Researcher: The target is a DUF995 domain-containing protein from Paracoccaceae, possibly a single domain of it: MTMRKALLAALLALPLPALAEGGKPLTAEEFDTLTRGKVMDTWSFGSIYGVEKFLPGGRSIWEDERGCMYGTWEQVGEMICFTYEDDPSTPDCWTYFDTGDGGLSAQFNGDPSVEPIYLKPSNHAMTCNEYLGA

The starting nanobody, numbered sequentially along its chain like the target, is: QVQLQESGGGLVQPGGSLRLSCAASGRTDGIYAMSWFRQAPGKEREFVATARWSSDRTFYADSVQGRFTVSRDNAKNTVYLQMNSLKPEDTAVYYCAILKLSGRLLIPAYWGQGTQVTVSS

In silico complex, binder last:
């Protein structure tokens, strides 16, 4: 990130408003507004490991080196929970936060001890076919 | 079962260099990446660098970008970490890990025992 060398080493040189980054979990409406229609690269442990496309109606497509996985998401409490066709009995639940730069961060099961993921807008099309389905 | 063996740690002065190695043995199918982590006393273990196993892609923590270089030798199931311009803040036990995909998470599935790096005058 970037960038801002003028920012102070303020807290170690950061802009103070941006340091606060909006530490509230996103609601489903906010999440949908920030993600719908986008393809997002997913980062963990400093590395891109998957890509997700968010479609209208709470649908999503996940792609990694294993191929395409089709799913839906819904709000459960303060989390956004995804159910994918390959493991429909085990939802993946996340607490999402807006990073303020077009991206998001998320905590698996709201658990800060798990390495967070980061979603960043992608420049490339997913290889998965949106039209295949039931 | 996979065993990971780190080597190359030691004591070095600020500005110096070290090269770490990590060799994997046993069943090594399904490796997504081999990665380096470190843990300083009293702190949580943190990511340092990753080498993807099936491509030439590499990734680095911001704190080491430009100073550390990760590389791999798939024939030897080995990952390396070249550490240049070392600072006292780099003092830690360095751990090698094999990363695998589990569902839609990237997880460190196997860990080495660690090698100590100490940067001190």
């Amino acid at each position: 990130m970037t960038m801002r060398k003028a920012l102070l080493a303020a807290l170690l040189a950061l802009p103070l408003p941006a340091l606060a980054e909006g530490g509230k979990p996103l609601t489903a409406e906010e999440f949908d507004t920030l993600t719908r229609g986008k393809v997002m690269d997913t980062w963990s442990f400093g590395s891109i490991y998957g890509v997700e496309k968010f479609l209208p109606g709470g649908r999503s497509i996940w792609e990694d080196e294993r191929g395409c996985m089709y799913g839906t998401w819904e709000q459960v409490g303060e989390m956004i929970c995804f159910t994918y066709e390959d493991d429909p009995s085990t939802p993946d639940c996340w607490t999402y936060f807006d990073t303020g730069d077009g991206g998001l961060s998320a905590q698996f099961n709201g658990d800060p001890s798990v390495e967070p993921i980061y979603l960043k807008p992608s420049n490339h099309a997913m290889t998965c076919n949106e039209y295949l389905g039931a | 079962q996979v065993q990971l063996q780190e080597s190359g740690g030691g004591l070095v002065q600020p500005g110096g260099s070290l090269r770490l190695s990590c060799a994997a043995s046993g069943r090594t199918d399904g490796i997504y990446a081999m990665s380096w982590f470190r843990q300083a006393p009293g702190k949580e273990r943190e990511f340092v660098a990753t080498a993807r196993w099936s491509s030439d892609r590499t990734f680095y923590a911001d704190s080491v970008q430009g100073r550390f270089t990760v590389s791999r030798d798939n024939a030897k199931n080995t990952v390396y970490l070249q550490m240049n311009s070392l600072k006292p803040e780099d003092t830690a036990v360095y751990y090698c890990a094999i990363l695998k995909l589990s569902g839609r998470l990237l997880i460190p599935a196997y860990w080495g025992q660690g090698t100590q790096v100490t940067v001190s005058s």

Modeller: Every structure and outcome here comes from computational prediction of the binding interface, not from measurement.

Researcher: What does R104I, in the binder's CDR3, do to the interaction with the target?

Modeller: It is predicted to loosen it, so the starting design remains the current lead. Arg104 lies against the target's Trp62 and Tyr84 and forms salt bridges with Asp86 and Asp92. Isoleucine keeps those aromatic contacts and the backbone hydrogen bond to Tyr49, and adds Trp94, but cannot pair with the acids. The binder's Leu101 also loses touch with the target's Asp64. Extra nonpolar contact apparently does not repay the lost charge.

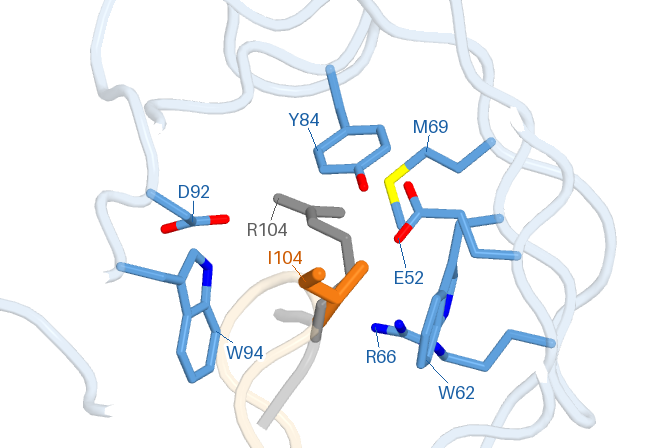
R104I with the target's Trp62, Tyr84, Asp92 and Trp94, showing the old side chain in gray, the new one in orange and target residues in blue. The close-ups each come from a single predicted structure, whose polar contacts are dashed; the text counts only contacts that most of the models share.

Researcher: Does L101D, also in CDR3, make this a weaker binder?

Modeller: Yes, far weaker by prediction, and it is dropped. Leu101 rests against the target's Tyr49, Asp64 and Arg66. With aspartate there is no reliable placement of the binder, so I can only infer the cause: a short, charged side chain covers the tyrosine poorly and may be repelled by Asp64 and Glu65.

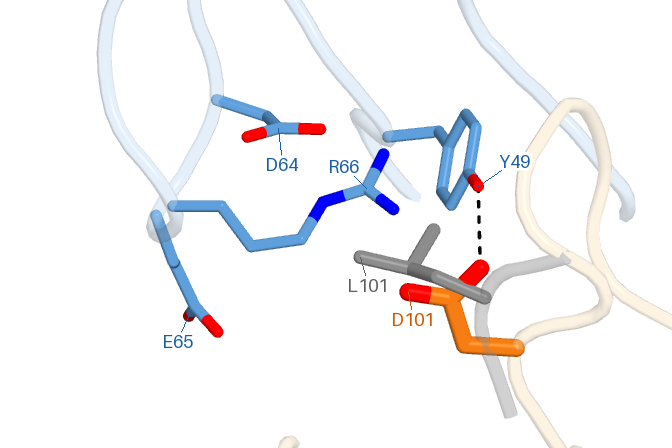
L101D beside the target's Tyr49, Asp64, Glu65 and Arg66.

Researcher: Does L99M turn it into a better or a worse binder?

Modeller: A better one in the model, and it becomes the current lead. Leu99 in CDR3 has no consistent contact with the target, whereas methionine reaches the target's Phe45. The binder's Pro108 and framework residues Phe37 and Phe47 already meet that ring, so the longer, flexible side chain probably fills out a hydrophobic cluster.

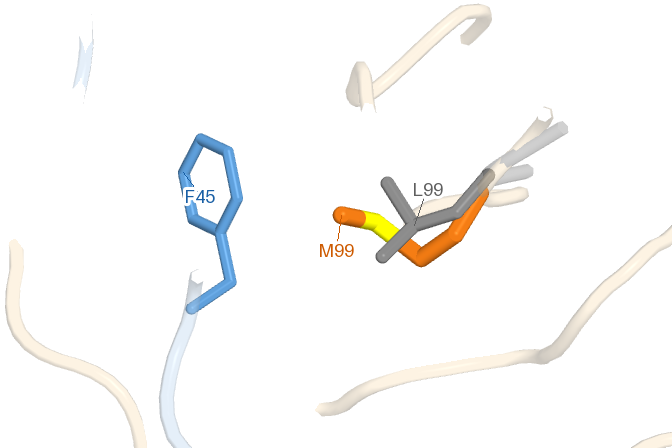
L99M with the target's Phe45.

Researcher: Would L101R be a step backward?

Modeller: Yes, predicted binding worsens sharply, and the current lead stands. Leu101 sits against the target's Tyr49, while the arginine variant has no trustworthy bound arrangement. A positive charge might seem suited to the nearby acids, but both charges fare badly here, which suggests a need for a compact nonpolar side chain.

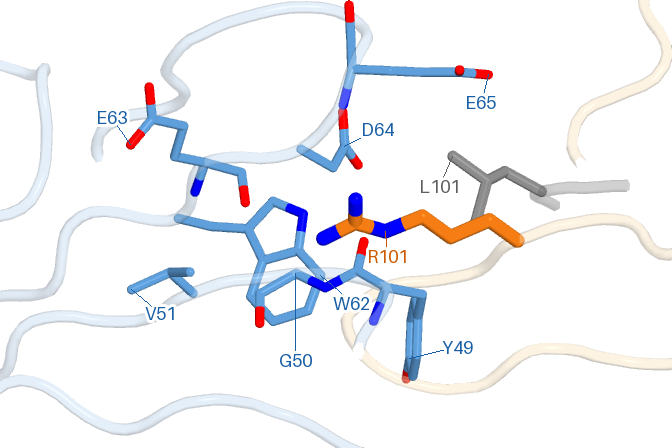
L101R laid onto the earlier design's pose, near the target's Tyr49, Trp62, Asp64 and Glu65.

Researcher: In what direction, if any, would L105E/P108E in CDR3 move binding?

Modeller: Steeply downward, the prediction says, so neither is kept. Leu105 contacts the target's Trp94 and Phe108, and Pro108 contacts its Phe45. The variant cannot be placed with confidence. Carboxylates are poor partners for aromatic faces, and losing proline may relax the loop, but I cannot apportion the blame.

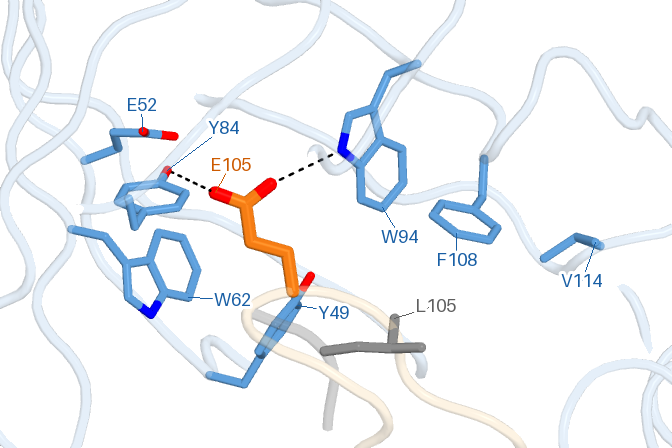
L105E among the target's Tyr49, Trp94, Phe108 and Val114.

Researcher: Is binding better after Y32S/L101A, or not?

Modeller: It is predicted to be much worse, and the pair is discarded. Tyr32 in CDR1 touches the target's Tyr49 and Glu65, and Leu101 leans on Tyr49 too. The variant's position is uncertain, but shrinking both side chains plausibly strips away much of the surface that holds that ring.

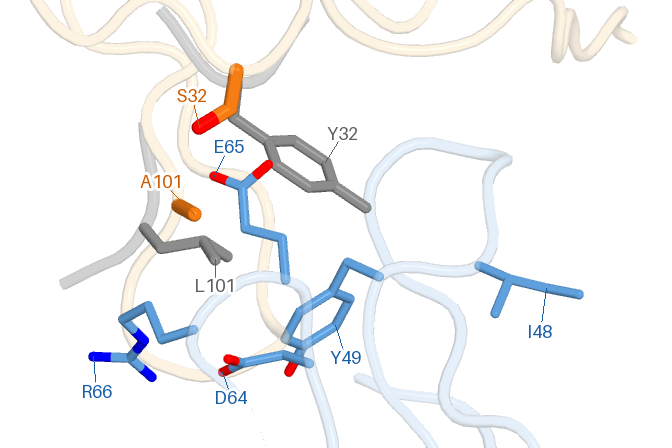
Y32S/L101A laid onto the earlier design's pose, near the target's Ile48, Tyr49 and Glu65.

Researcher: What does Y32W/L101R do to the interaction?

Modeller: It greatly loosens the modelled interaction, leaving the current lead in place. The same residues around the target's Tyr49 now grow larger, and again no dependable complex emerges. L101R is already very damaging alone, so this shows only that tryptophan at 32 does not rescue it.

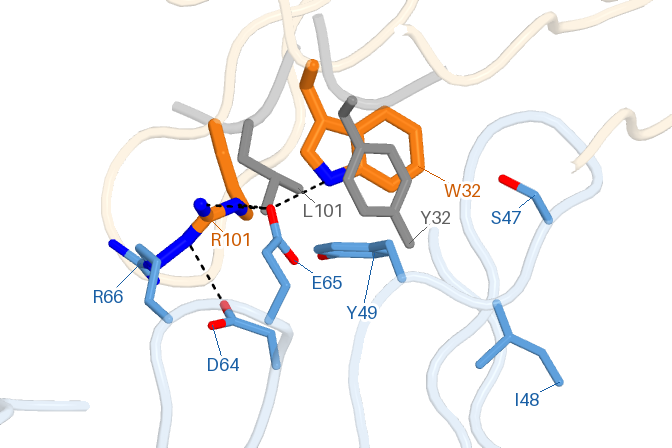
Y32W/L101R with the target's Ile48, Tyr49, Asp64 and Glu65.

Researcher: Does R104G make this a weaker binder?

Modeller: Yes, much weaker in the prediction, so arginine stays. In the current lead, Arg104 pairs with the target's Glu52 and Asp92 and nestles against Trp62, Phe82 and Tyr84. Glycine offers only backbone hydrogen bonds, to Tyr49 and Asp92, and the binder shifts. Its Tyr32 trades Glu65 for Asp64 and bonds to the Tyr49 backbone, its Arg52 bonds to the Ile48 backbone, and its Gly103 loses a backbone bond to Arg66. The new contacts evidently cannot make up for emptying an aromatic, acidic site.

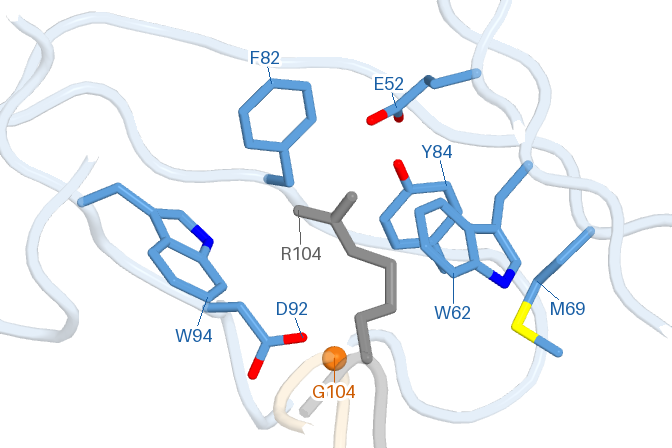
R104G with the target's Glu52, Trp62, Phe82, Tyr84 and Asp92.

Researcher: Is it a better or a worse binder with L105R?

Modeller: Better, as computed, and L105R joins L99M in the current lead. Arginine meets the same target residues as leucine, Trp94 and Phe108, so the contacts alone do not explain the gain. Its flat, positive tip can interact favorably with aromatic rings, which is one possible reason.

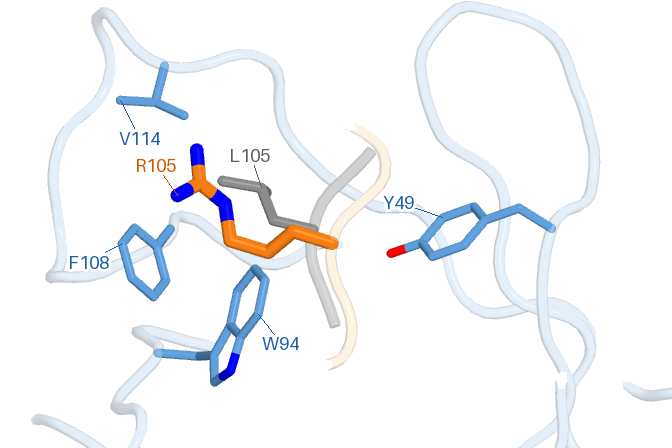
L105R beside the target's Trp94 and Phe108.

Researcher: With Arg105 in place, would R104G be a step backward?

Modeller: Yes, a long one by prediction, and it is not adopted. Gly104 keeps the backbone hydrogen bond to the target's Tyr49 but gives up the salt bridges and aromatic contacts. An arginine next door does not substitute, so where the side chain sits seems to matter more than simply having a positive charge in the loop.

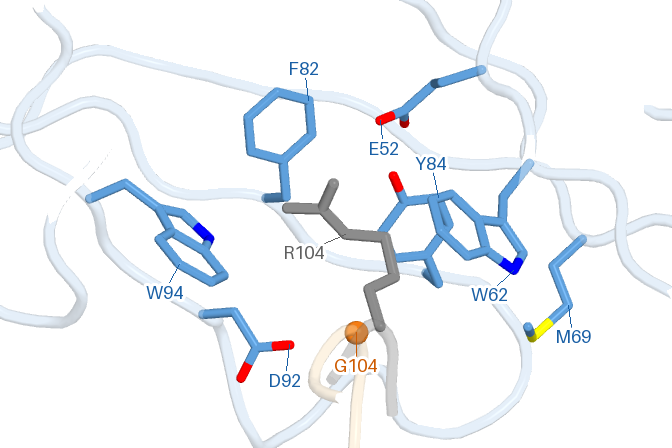
R104G in the Arg105 background, with the target's Glu52, Trp62, Tyr84 and Asp92.

Researcher: Which way, if any, does S102R move binding?

Modeller: Predicted binding stays about where it is, as does the current lead. Ser102 in CDR3 only grazes the target's Arg66, and arginine finds no lasting partner. This position seems to contribute little through its side chain.

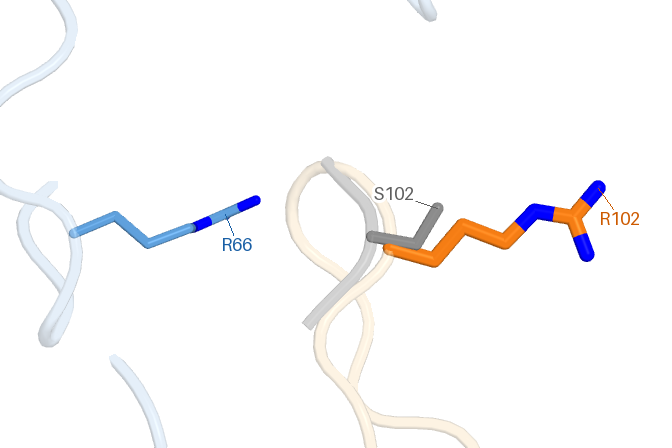
S102R near the target's Arg66.

Researcher: Is binding better after R104G/I107V?

Modeller: No, it is expected to be far worse, and both are left behind. Ile107 in CDR3 has no regular contact with the target, while Arg104 holds the site around the target's Trp62 and Asp92. The variant has no credible docking position. R104G alone could account for the loss, so little can be said about valine.

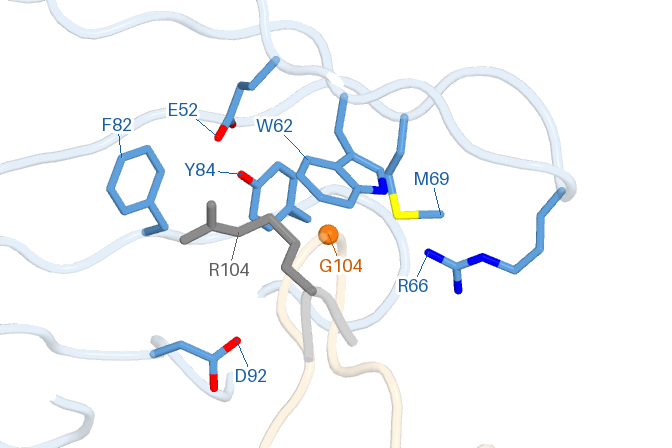
R104G with the target's Glu52, Trp62, Phe82, Tyr84 and Asp92.

Researcher: What happens to the interaction with L106P/P108E?

Modeller: It loosens severely in the model, so the current lead is unchanged. Leu106 in CDR3 lies against the target's Ser44 and Tyr49, and Pro108 against Phe45. No convincing complex is predicted. A new proline could distort the loop, and glutamate would bring charge to a hydrophobic cluster. Both variants carrying P108E do badly, but neither isolates it.

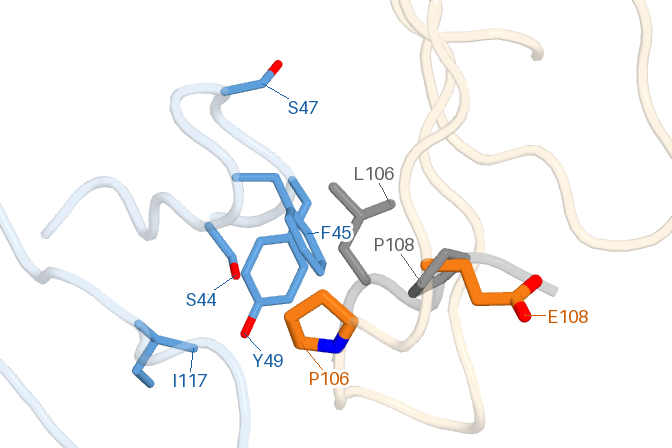
L106P/P108E with the target's Ser44, Phe45 and Tyr49.

Researcher: Does R52L/S54T, in CDR2, weaken the binder?

Modeller: No, predicted binding is essentially unchanged, and the pair is not carried forward. Arg52 forms a salt bridge with the target's Glu65 in the starting design, but has no stable contact in the current lead, and neither does leucine. Thr54 hydrogen-bonds to Glu65, which serine only brushes. That bond brings no evident net gain, perhaps because it competes with water.

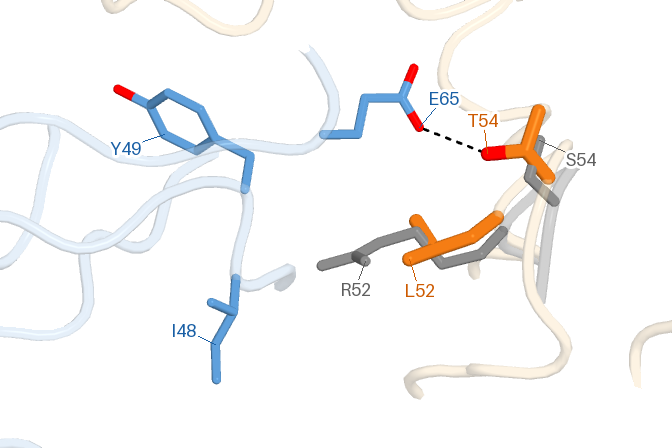
R52L/S54T near the target's Ile48, Tyr49 and Glu65.

Researcher: Does R52I/L101I make a better or a worse binder?

Modeller: A better one, by prediction, and both enter the current lead. Ile52 lightly touches the target's Ile48, where arginine has no firm partner. Ile101 keeps leucine's contacts with the target's Tyr49 and Asp64 and exchanges Arg66 for Glu65. The binder's Thr50 also comes to rest against the target's Ser47. Position 101 stays compact and nonpolar, and the fit may be closer, but neither mutation can be credited alone.

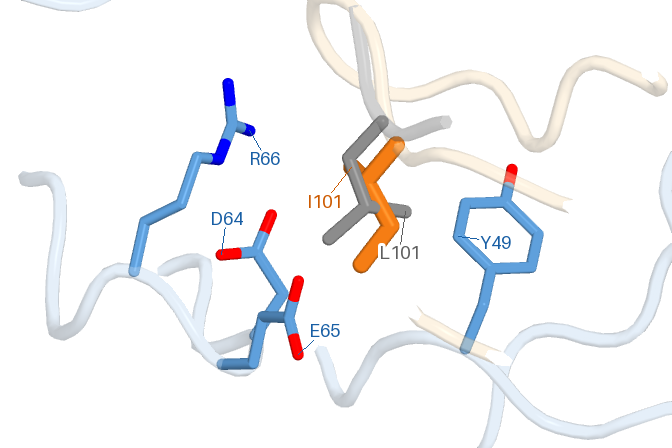
L101I with the target's Tyr49, Asp64, Glu65 and Arg66.

Researcher: Would Y32M/R104W be a step backward?

Modeller: Yes, computed binding falls a long way, and the current lead holds. Tyr32 now hydrogen-bonds to the backbone of the target's Ile48 as well as touching Tyr49 and Glu65, and methionine has no hydroxyl to offer. Tryptophan at 104 might suit the aromatic neighbors but cannot form salt bridges with Glu52 and Asp92. The variant's placement is unreliable, and either change could be responsible.

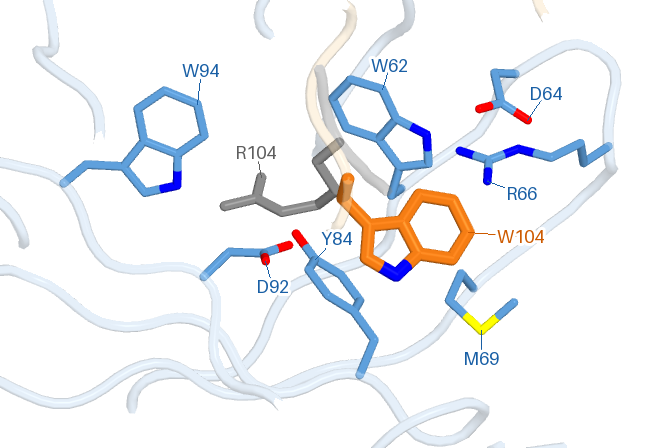
R104W among the target's Trp62, Tyr84, Asp92 and Trp94.

Researcher: In what direction does I101N/G103K move binding?

Modeller: Downward in the prediction, so neither is retained. Asn101 replaces isoleucine's close fit with hydrogen bonds to the target's Asp64 and the Tyr49 backbone, to which the binder's Tyr32 also bonds. Lys103 gives up glycine's backbone bond to Arg66, forms a salt bridge with Asp87 and touches Thr90. These polar gains may not repay the loss of nonpolar cover and of glycine's freedom in the loop, though the effects cannot be separated.

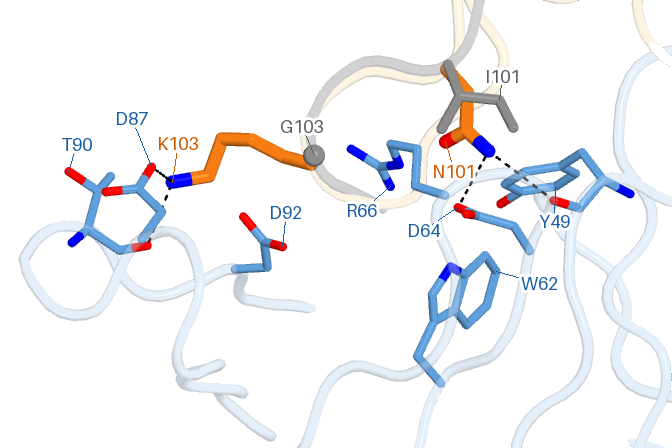
I101N/G103K with the target's Tyr49, Asp64, Arg66, Asp87 and Thr90.

Researcher: Which design comes out best overall?

Modeller: The one carrying R52I/L99M/L101I/L105R, which has a confidently modelled interface and is predicted to bind far better than the start: QVQLQESGGGLVQPGGSLRLSCAASGRTDGIYAMSWFRQAPGKEREFVATAIWSSDRTFYADSVQGRFTVSRDNAKNTVYLQMNSLKPEDTAVYYCAIMKISGRRLIPAYWGQGTQVTVSS

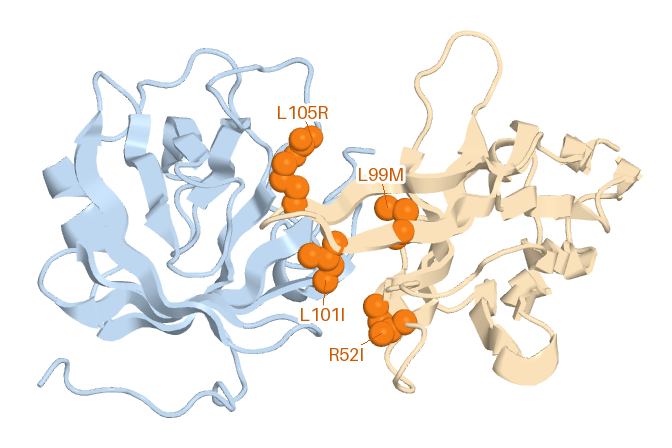
The whole final complex, with the target in pale blue, the binder in pale orange and side chains that differ from the start as orange spheres.

Researcher: What does this target want from a binder?

Modeller: The predictions favor a CDR3 fitted to the target's aromatic residues. Arginine at binder position 104 has the clearest support, pairing with the target's Glu52 and Asp92 while lying against Trp62, Phe82 and Tyr84. Arginine also outdoes leucine at 105, against Trp94 and Phe108.

Around the target's Tyr49, they favor isoleucine or leucine at 101, accompanied by Tyr32 and Leu106, with Gly103 bonding to the target's Arg66. Around its Phe45, they favor methionine at 99 alongside the binder's Phe37, Phe47 and Pro108. The binder's Thr50 and Phe59 cover the target's Ser47, while 52, 54 and 102 look more tolerant.

They argue against losing Arg104 or placing either charge at 101. With less certainty, since these changes come in pairs, they also disfavor glutamate at 105 or 108, proline at 106 and replacing Tyr32. Extra hydrogen bonds or salt bridges do not by themselves improve predicted binding, especially where they displace a close nonpolar fit.